Redesigning a minibinder against a putative bacterial zinc protease domain

The target was a bacterial putative ATP-dependent zinc protease domain-containing protein.

Target sequence: MDKLIHIGKVEYLSLPNESIRRVPAKIDTGADISAIWASKISVKDNELSFYLFDKTSKYFTGKRIKVSDYEVKTIKNSFGHSENRYKVQFKTIVAGKTIRASFTLANRSKNRYPILVGRRTLHGKFVVDVTRKPNKPIKKIKVEK

Starting binder: ELTEEEEELLEKAEQFGDNKKIMVEVVNEYISGELDEKEFKEQFKFQIKRAKDFIEFFEKALQ

Structure prediction before any mutation:
């Protein structure tokens, strides 16, 4: 049974297949599509590759991610200029719930949060309470194993 | 429930485990020919540096 999980304006995300653990994310109901900080993004032989974050981040693992089932999204800025960004899906753990979420790859090195979670990720799964502190249960689950 | 120090210690231990897993993956990619020697050395050296940082953290935590 799918039950809506209550989350706050900041939550910790994990990407287990990418060895990413407890990274803070801004929960942003004003954003349509989620974004994640990525660097050295390239395509070769129809394979997209990148690092999540970059060497300046304490969350950087140095693992080169390679995916073949990505999308290209056209994004307009406030001046009307267009740029292309890649969109990828990851197995994602948020507040103890495992989902398959889509993220555009962006340079978020100057943003407070390396991950932004938008409405498409929230839809049908979460209720956002801006007074709520981040959920803690991810560490408890791992300790009990 | 966990103190901040206990949370950090557990998180570092988990990340050290991931570091080992990534090192195995990088070696396998080199053996299979997916990485050339230059790419392998660059990626593996980063994981070695990261491993040294984890060990240093643990040594300080035991003081």
């Amino acid at each position: 049974m799918d039950k809506l999980i209550h989350i706050g304006k900041v939550e910790y995300l994990s990407l287990p297949n990418e060895s990413i653990r407890r990274v803070p994310a801004k929960i942003d109901t004003g954003a349509d599509i989620s974004a994640i900080w990525a660097s050295k993004i390239s395509v070769k032989d129809n394979e997209l590759s990148f690092y999540l974050f970059d060497k300046t981040s304490k969350y950087f693992t140095g693992k080169r991610i390679k995916v073949s089932d990505y999308e290209v999204k056209t994004i307009k800025n406030s001046f009307g200029h267009s740029e292309n960004r890649y969109k990828v899906q990851f197995k994602t753990i948020v507040a103890g719930k495992t989902i398959r979420a889509s993220f555009t790859l962006a340079n978020r090195s100057k943003n407070r949060y390396p991950i932004l979670v938008g409405r498409r990720t929230l839809h049908g799964k979460f209720v956002v309470d801006v007074t709520r502190k981040p959920n803690k249960p991810i560490k408890k689950i791992k300790v009990e194993k | 429930e966990l103190t901040e120090e206990e949370e950090e210690l557990l998180e570092k231990a988990e990340q050290f485990g991931d570091n080992k897993k990534i090192m195995v993956e990088v070696v396998n990619e080199y053996i299979s020919g997916e990485l050339d020697e230059k790419e392998f050395k660059e990626q593996f050296k980063f994981q070695i540096k990261r491993a040294k940082d984890f060990i240093e953290f643990f040594e300080k935590a035991l003081q």

Nothing here was measured; every structure and outcome is a computed prediction.

The first trial was Q47T, in the binder's second helix, where the glutamine hydrogen-bonded to the backbone of target T61. The predicted effect was a large drop in binding. The variant could not be placed reliably on the target, so its contacts are unknown. Threonine may simply be too short to reach that backbone. The starting binder remained the best design so far.

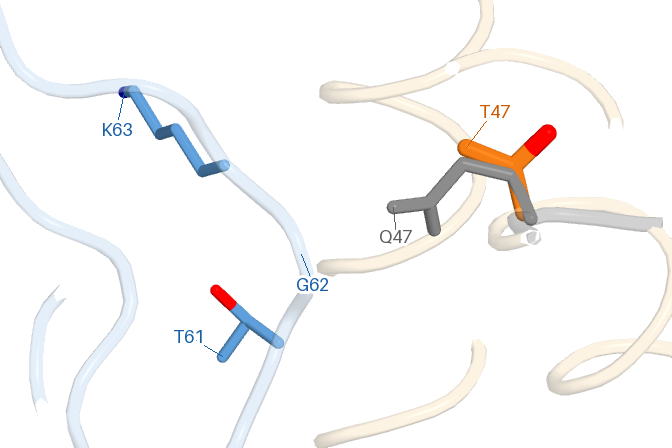
Q47T overlaid on the earlier design's pose near target T61, G62 and K63, with the old side chain gray, the new one orange and target residues blue. In every panel, a dashed line is a polar contact in that particular model; the text counts only contacts that most of the models share.

Trial 2 made the replacement Q43L in the same helix, where the glutamine only grazed target Y51 and R64. Swapped in, the leucine boosted predicted binding and was carried forward. It merely brushed Y51, but the binder shifted: its E11 now rested against target R22 and its E34 formed a salt bridge with target K66, while its F46 left target G62. The gain may have come from this repositioning more than from leucine's own contact.

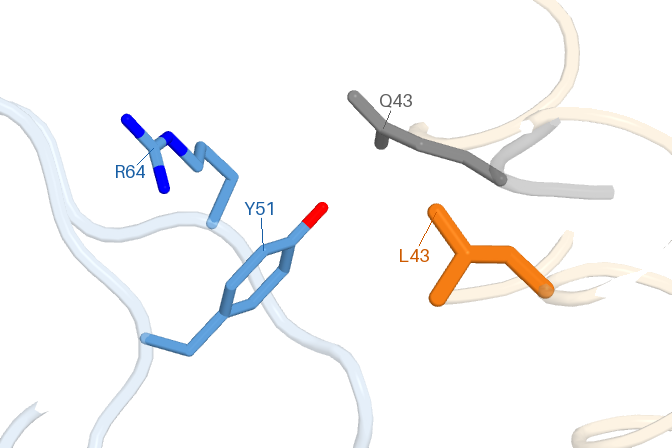
Q43L beside target Y51 and R64.

Trial 3 was F46Y, at a second-helix phenylalanine that lay against target F60 and T61. Computationally, the variant bound comparably to the best design so far, and it was not kept. Tyrosine preserved both contacts and added a hydrogen bond to the F60 backbone. Binder E42 also paired with target K55, and binder L43 met F60. These extra contacts brought no clear benefit.

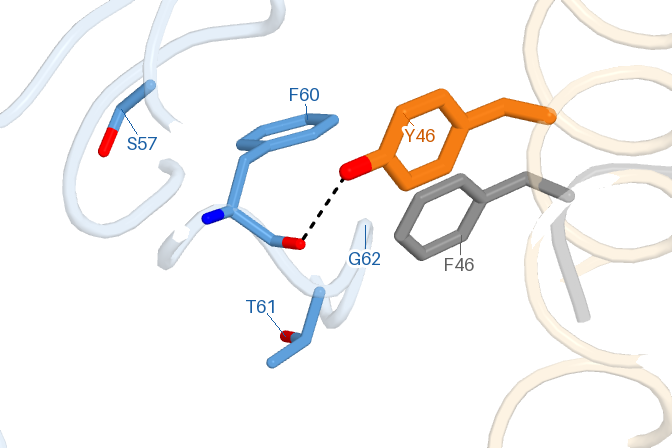
F46Y with target S57, F60, T61 and G62.

Trial 4 brought V26I to the first helix, where the valine made only glancing contact with target G62. The binder's modelled grip loosened, so valine stayed. Isoleucine had no lasting contact with the target. Its extra carbon may have fitted poorly, though so faint an original contact explains little.

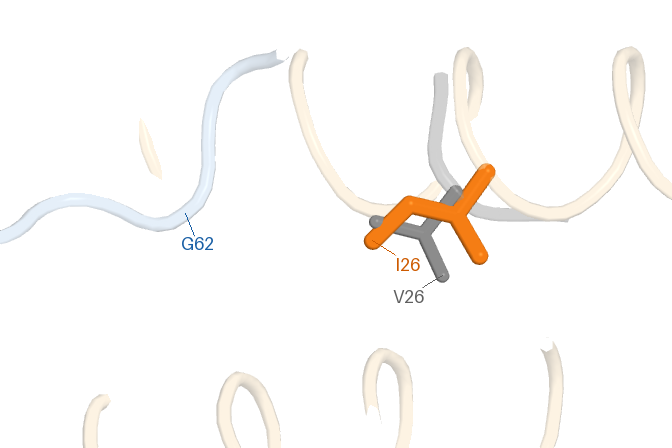
V26I near target G62.

In trial 5, F57H replaced a second-helix phenylalanine that leaned on target I141. The predicted interaction kept about the same strength, and the replacement was set aside. The more polar histidine held no consistent target contact, suggesting that the contact with I141 had contributed little.

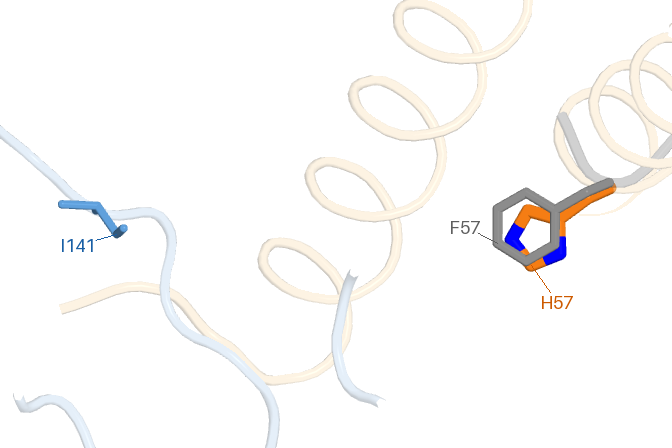
F57H near target I141.

Trial 6 was E11L, at a first-helix glutamate that lay against target R22 and formed a salt bridge with it. So edited, the binder was expected to bind more strongly, and it became the best design so far, now carrying Q43L and E11L. Leucine nestled against both R21 and R22 of the target, and binder E29 gained a salt bridge with target K66. Arginine has a hydrocarbon stretch beneath its charged tip, and covering those stretches may have been worth more than the lost charge pair.

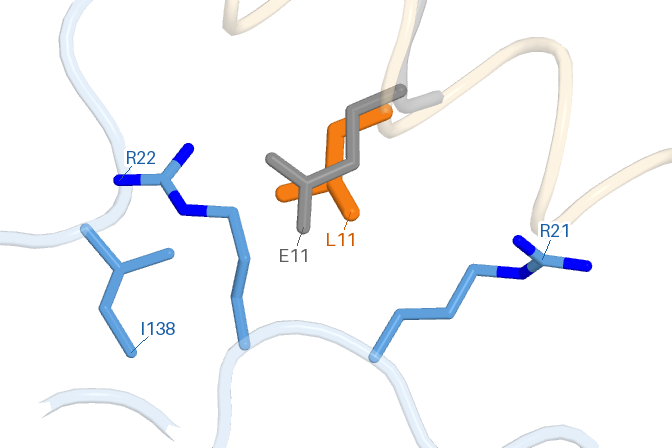
E11L with target R21, R22 and I138.

Trial 7 made E14V, a turn further along the helix, where the glutamate rested on target R21 and paired with its charge. Predicted binding showed no real change, and glutamate was retained. Valine gave up the salt bridge but still touched R21 and also reached target I141. Either the nonpolar contact compensated or the bridge had mattered little.

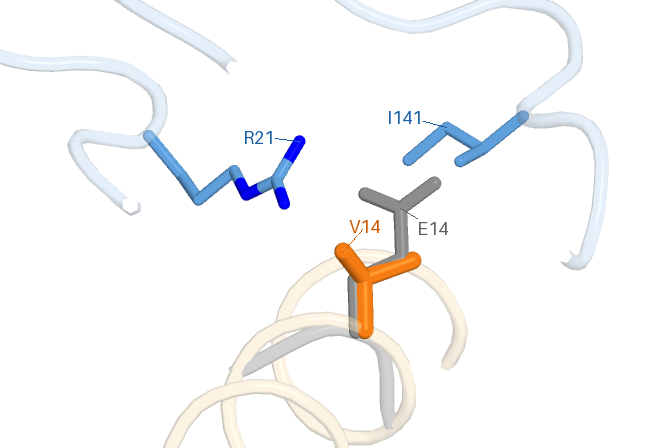
E14V with target R21 and I141, the old binder overlaid on the new pose.

Trial 8 was E7D, early in the first helix, where the glutamate had no persistent target contact in the best design so far. Placed in that design, aspartate left modelled binding essentially unaltered and was not adopted. It did form a salt bridge with target R22, but exposed charge pairs compete with water and often yield little, which may have applied here.

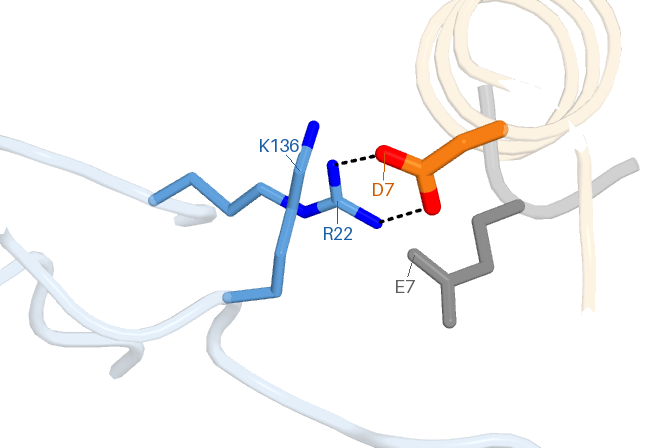
E7D with target R22 and K136.

In trial 9, I22N replaced a first-helix isoleucine that sat against target T61 and K63. In the calculations, this variant bound far less favorably than the best design so far and was dropped. Asparagine still touched K63, but traded the packing against T61 for a hydrogen bond to its backbone. That polar link was apparently a poor substitute for isoleucine's nonpolar fit.

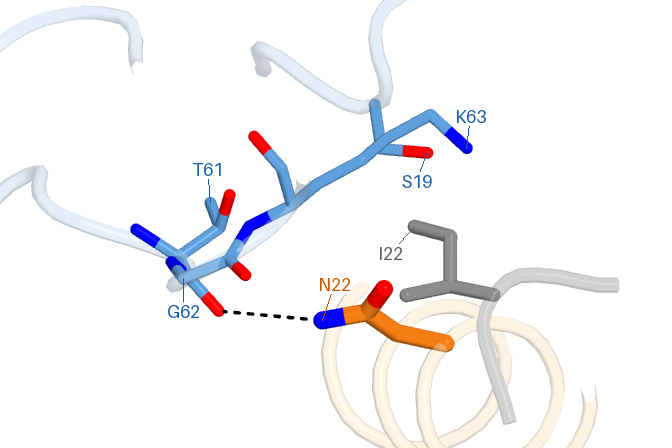
I22N among target S19, T61, G62 and K63.

Trial 10 returned to the phenylalanine lying on target F60 and T61, with F46I. The predicted grip stayed much as it was, and so did the best design so far. Isoleucine contacted target K55 and F60. Binder L43 also met F60, binder R50 hydrogen-bonded to the T61 backbone, and the bridge from binder E29 to target K66 disappeared. Since both tyrosine and isoleucine were tolerated, position 46 seemed to accept varied bulky side chains against F60.

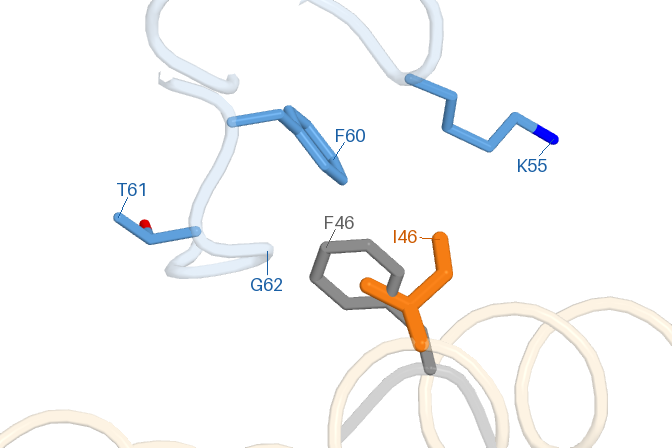
F46I with target K55, F60, T61 and G62.

Trial 11, K12E, reversed the charge of a first-helix lysine that had no regular contact with the target. The computed interaction held its strength, and the replacement was not carried forward. Glutamate found no stable partner either. Binder E29 again lost its bridge to target K66, hinting that this pair was dispensable.

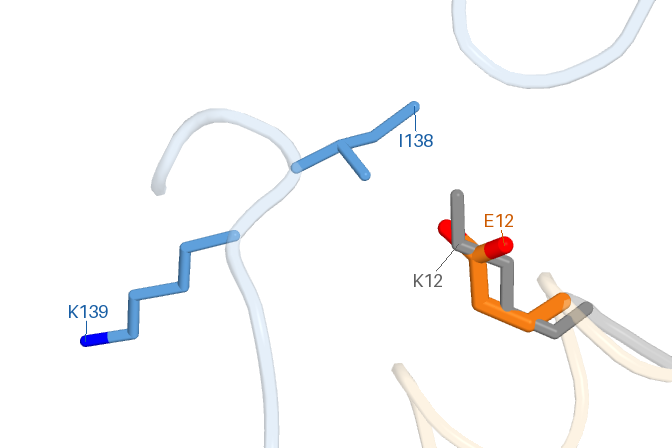
K12E near target I138 and K139.

Trial 12 was E25K, at a first-helix glutamate that formed a salt bridge with target K63. With this replacement, the binder was expected to bind less strongly, so glutamate remained. Lysine hydrogen-bonded to the backbone of target R64, but the K63 bridge was gone, as was the one between binder E29 and target K66. Losing the negative charge facing K63 was the likely cost.

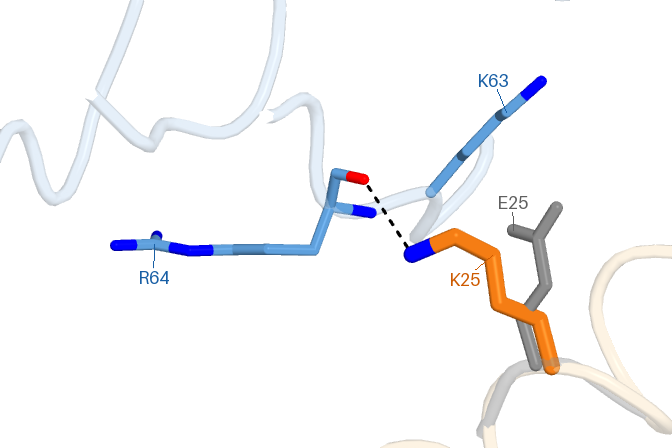
E25K beside target K63 and R64.

Trial 13, D18E, lengthened a first-helix aspartate that touched target S19 and formed a salt bridge with target R21. The predicted change was a steep fall in binding, and the variant was discarded. Glutamate kept both contacts, and the only loss was binder E29's bridge to target K66, which had vanished harmlessly before. The contacts therefore did not explain the result; perhaps the longer side chain was strained in a space suited to aspartate.

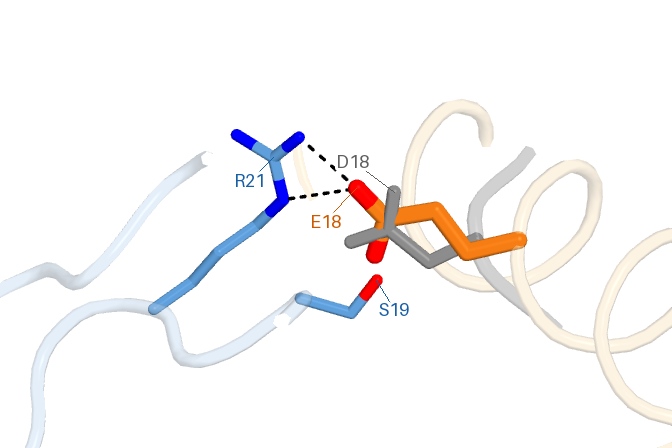
D18E with target S19 and R21.

Trial 14 put E14Y at the glutamate that lay along target R21 and bridged to it. Introduced into the best design so far, tyrosine made no appreciable difference to predicted binding and was not kept. It rested on R21 without a salt bridge, as valine had, suggesting that neither charge nor size was critical here.

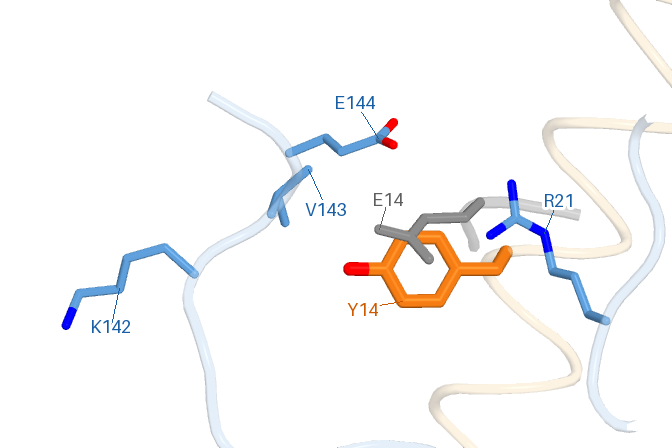
E14Y with target R21, K142, V143 and E144.

Trial 15 was E25Y, again replacing the glutamate paired with target K63. Computationally, the variant compared very unfavorably with the best design so far and was rejected. Like lysine, tyrosine hydrogen-bonded to the backbone of target R64 and lost the K63 bridge. Because a neutral residue also hurt, charge repulsion could not be the whole story. The missing acid was the likely shared cause, with the bulky ring perhaps adding to the penalty.

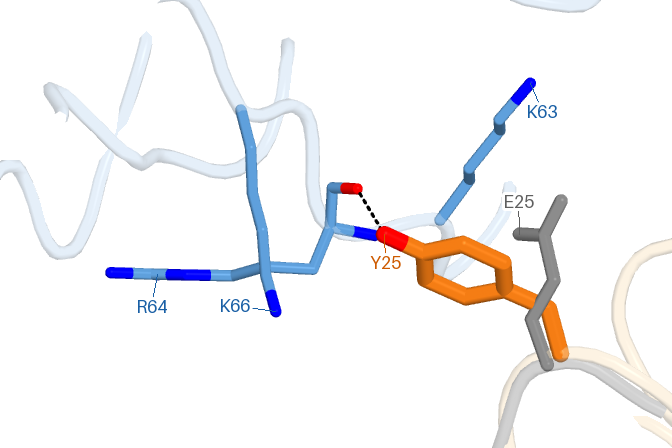
E25Y with target K63, R64 and K66.

In trial 16, I22L replaced the isoleucine resting on target T61 and K63 with its isomer. The modelled grip loosened sharply, and isoleucine stayed. Leucine kept K63 but, like asparagine, no longer packed against T61. Being nonpolar was evidently not enough, and isoleucine's branch close to the backbone probably supplied the shape this spot needed.

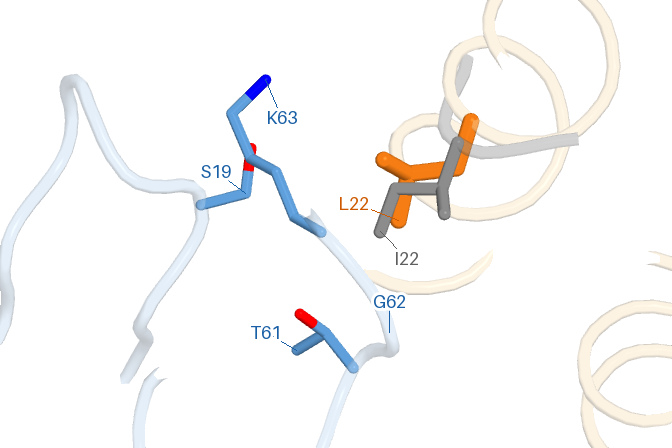
I22L among target S19, T61, G62 and K63.

Trial 17, E8D, shortened a first-helix glutamate that formed a salt bridge with target R22. The predicted interaction was about as strong as before, and the replacement was not adopted. Aspartate made the same bridge, so this site seemed more forgiving of side-chain length than position 18.

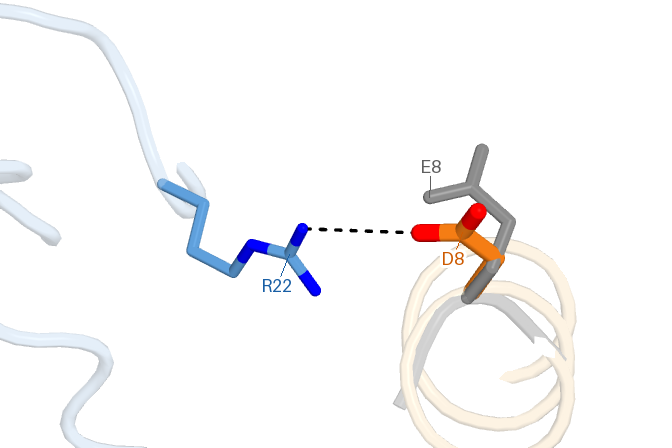
E8D with target R22, the old binder overlaid on the new pose.

Trial 18 was E14Q, removing the charge from the glutamate that touched and bridged to target R21. The edited binder was expected to bind about as strongly, and glutamate was kept. Glutamine still lay against R21. Every replacement here had preserved that contact and lost the bridge without clear cost, suggesting that the charge was optional.

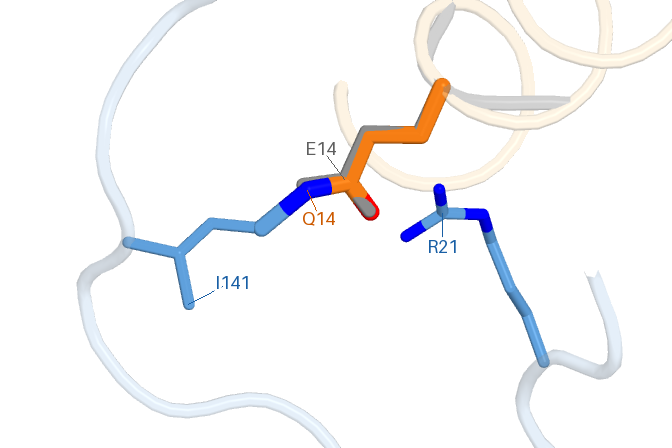
E14Q with target R21 and I141, the old binder overlaid on the new pose.

The best design overall carried Q43L and E11L. It was predicted to bind far better than the starting binder, with a confidently modelled interface.

Final binder: ELTEEEEELLLKAEQFGDNKKIMVEVVNEYISGELDEKEFKELFKFQIKRAKDFIEFFEKALQ

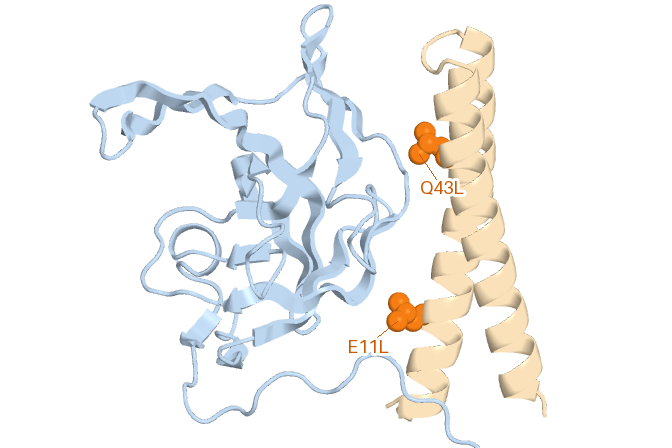
The final complex, with the target pale blue, the binder pale orange and the side chains that differ from the start as orange spheres.

Against this target, the predictions favor a binder that fits closely along the T61 to K63 loop and the strand bearing S19, R21 and R22. On the binder, that means isoleucine at 22 against T61 and K63, glutamate at 25 to pair with K63, glutamine at 47 to reach the T61 backbone, and a short aspartate at 18 beside S19 and R21. They also favor leucine at 11 across the two arginines, leucine at 43, whose benefit may be indirect, and valine over isoleucine at 26. Position 46 accepted each bulky side chain tried against F60, and positions 7, 8, 12, 14 and 57 tolerated their replacements.

The predictions argue against removing the acid at 25 and against even conservative-looking replacements at 18, 22 and 26. They also give little reason to chase additional polar contacts for their own sake, since a new hydrogen bond or salt bridge often accompanied unchanged or weaker computed binding.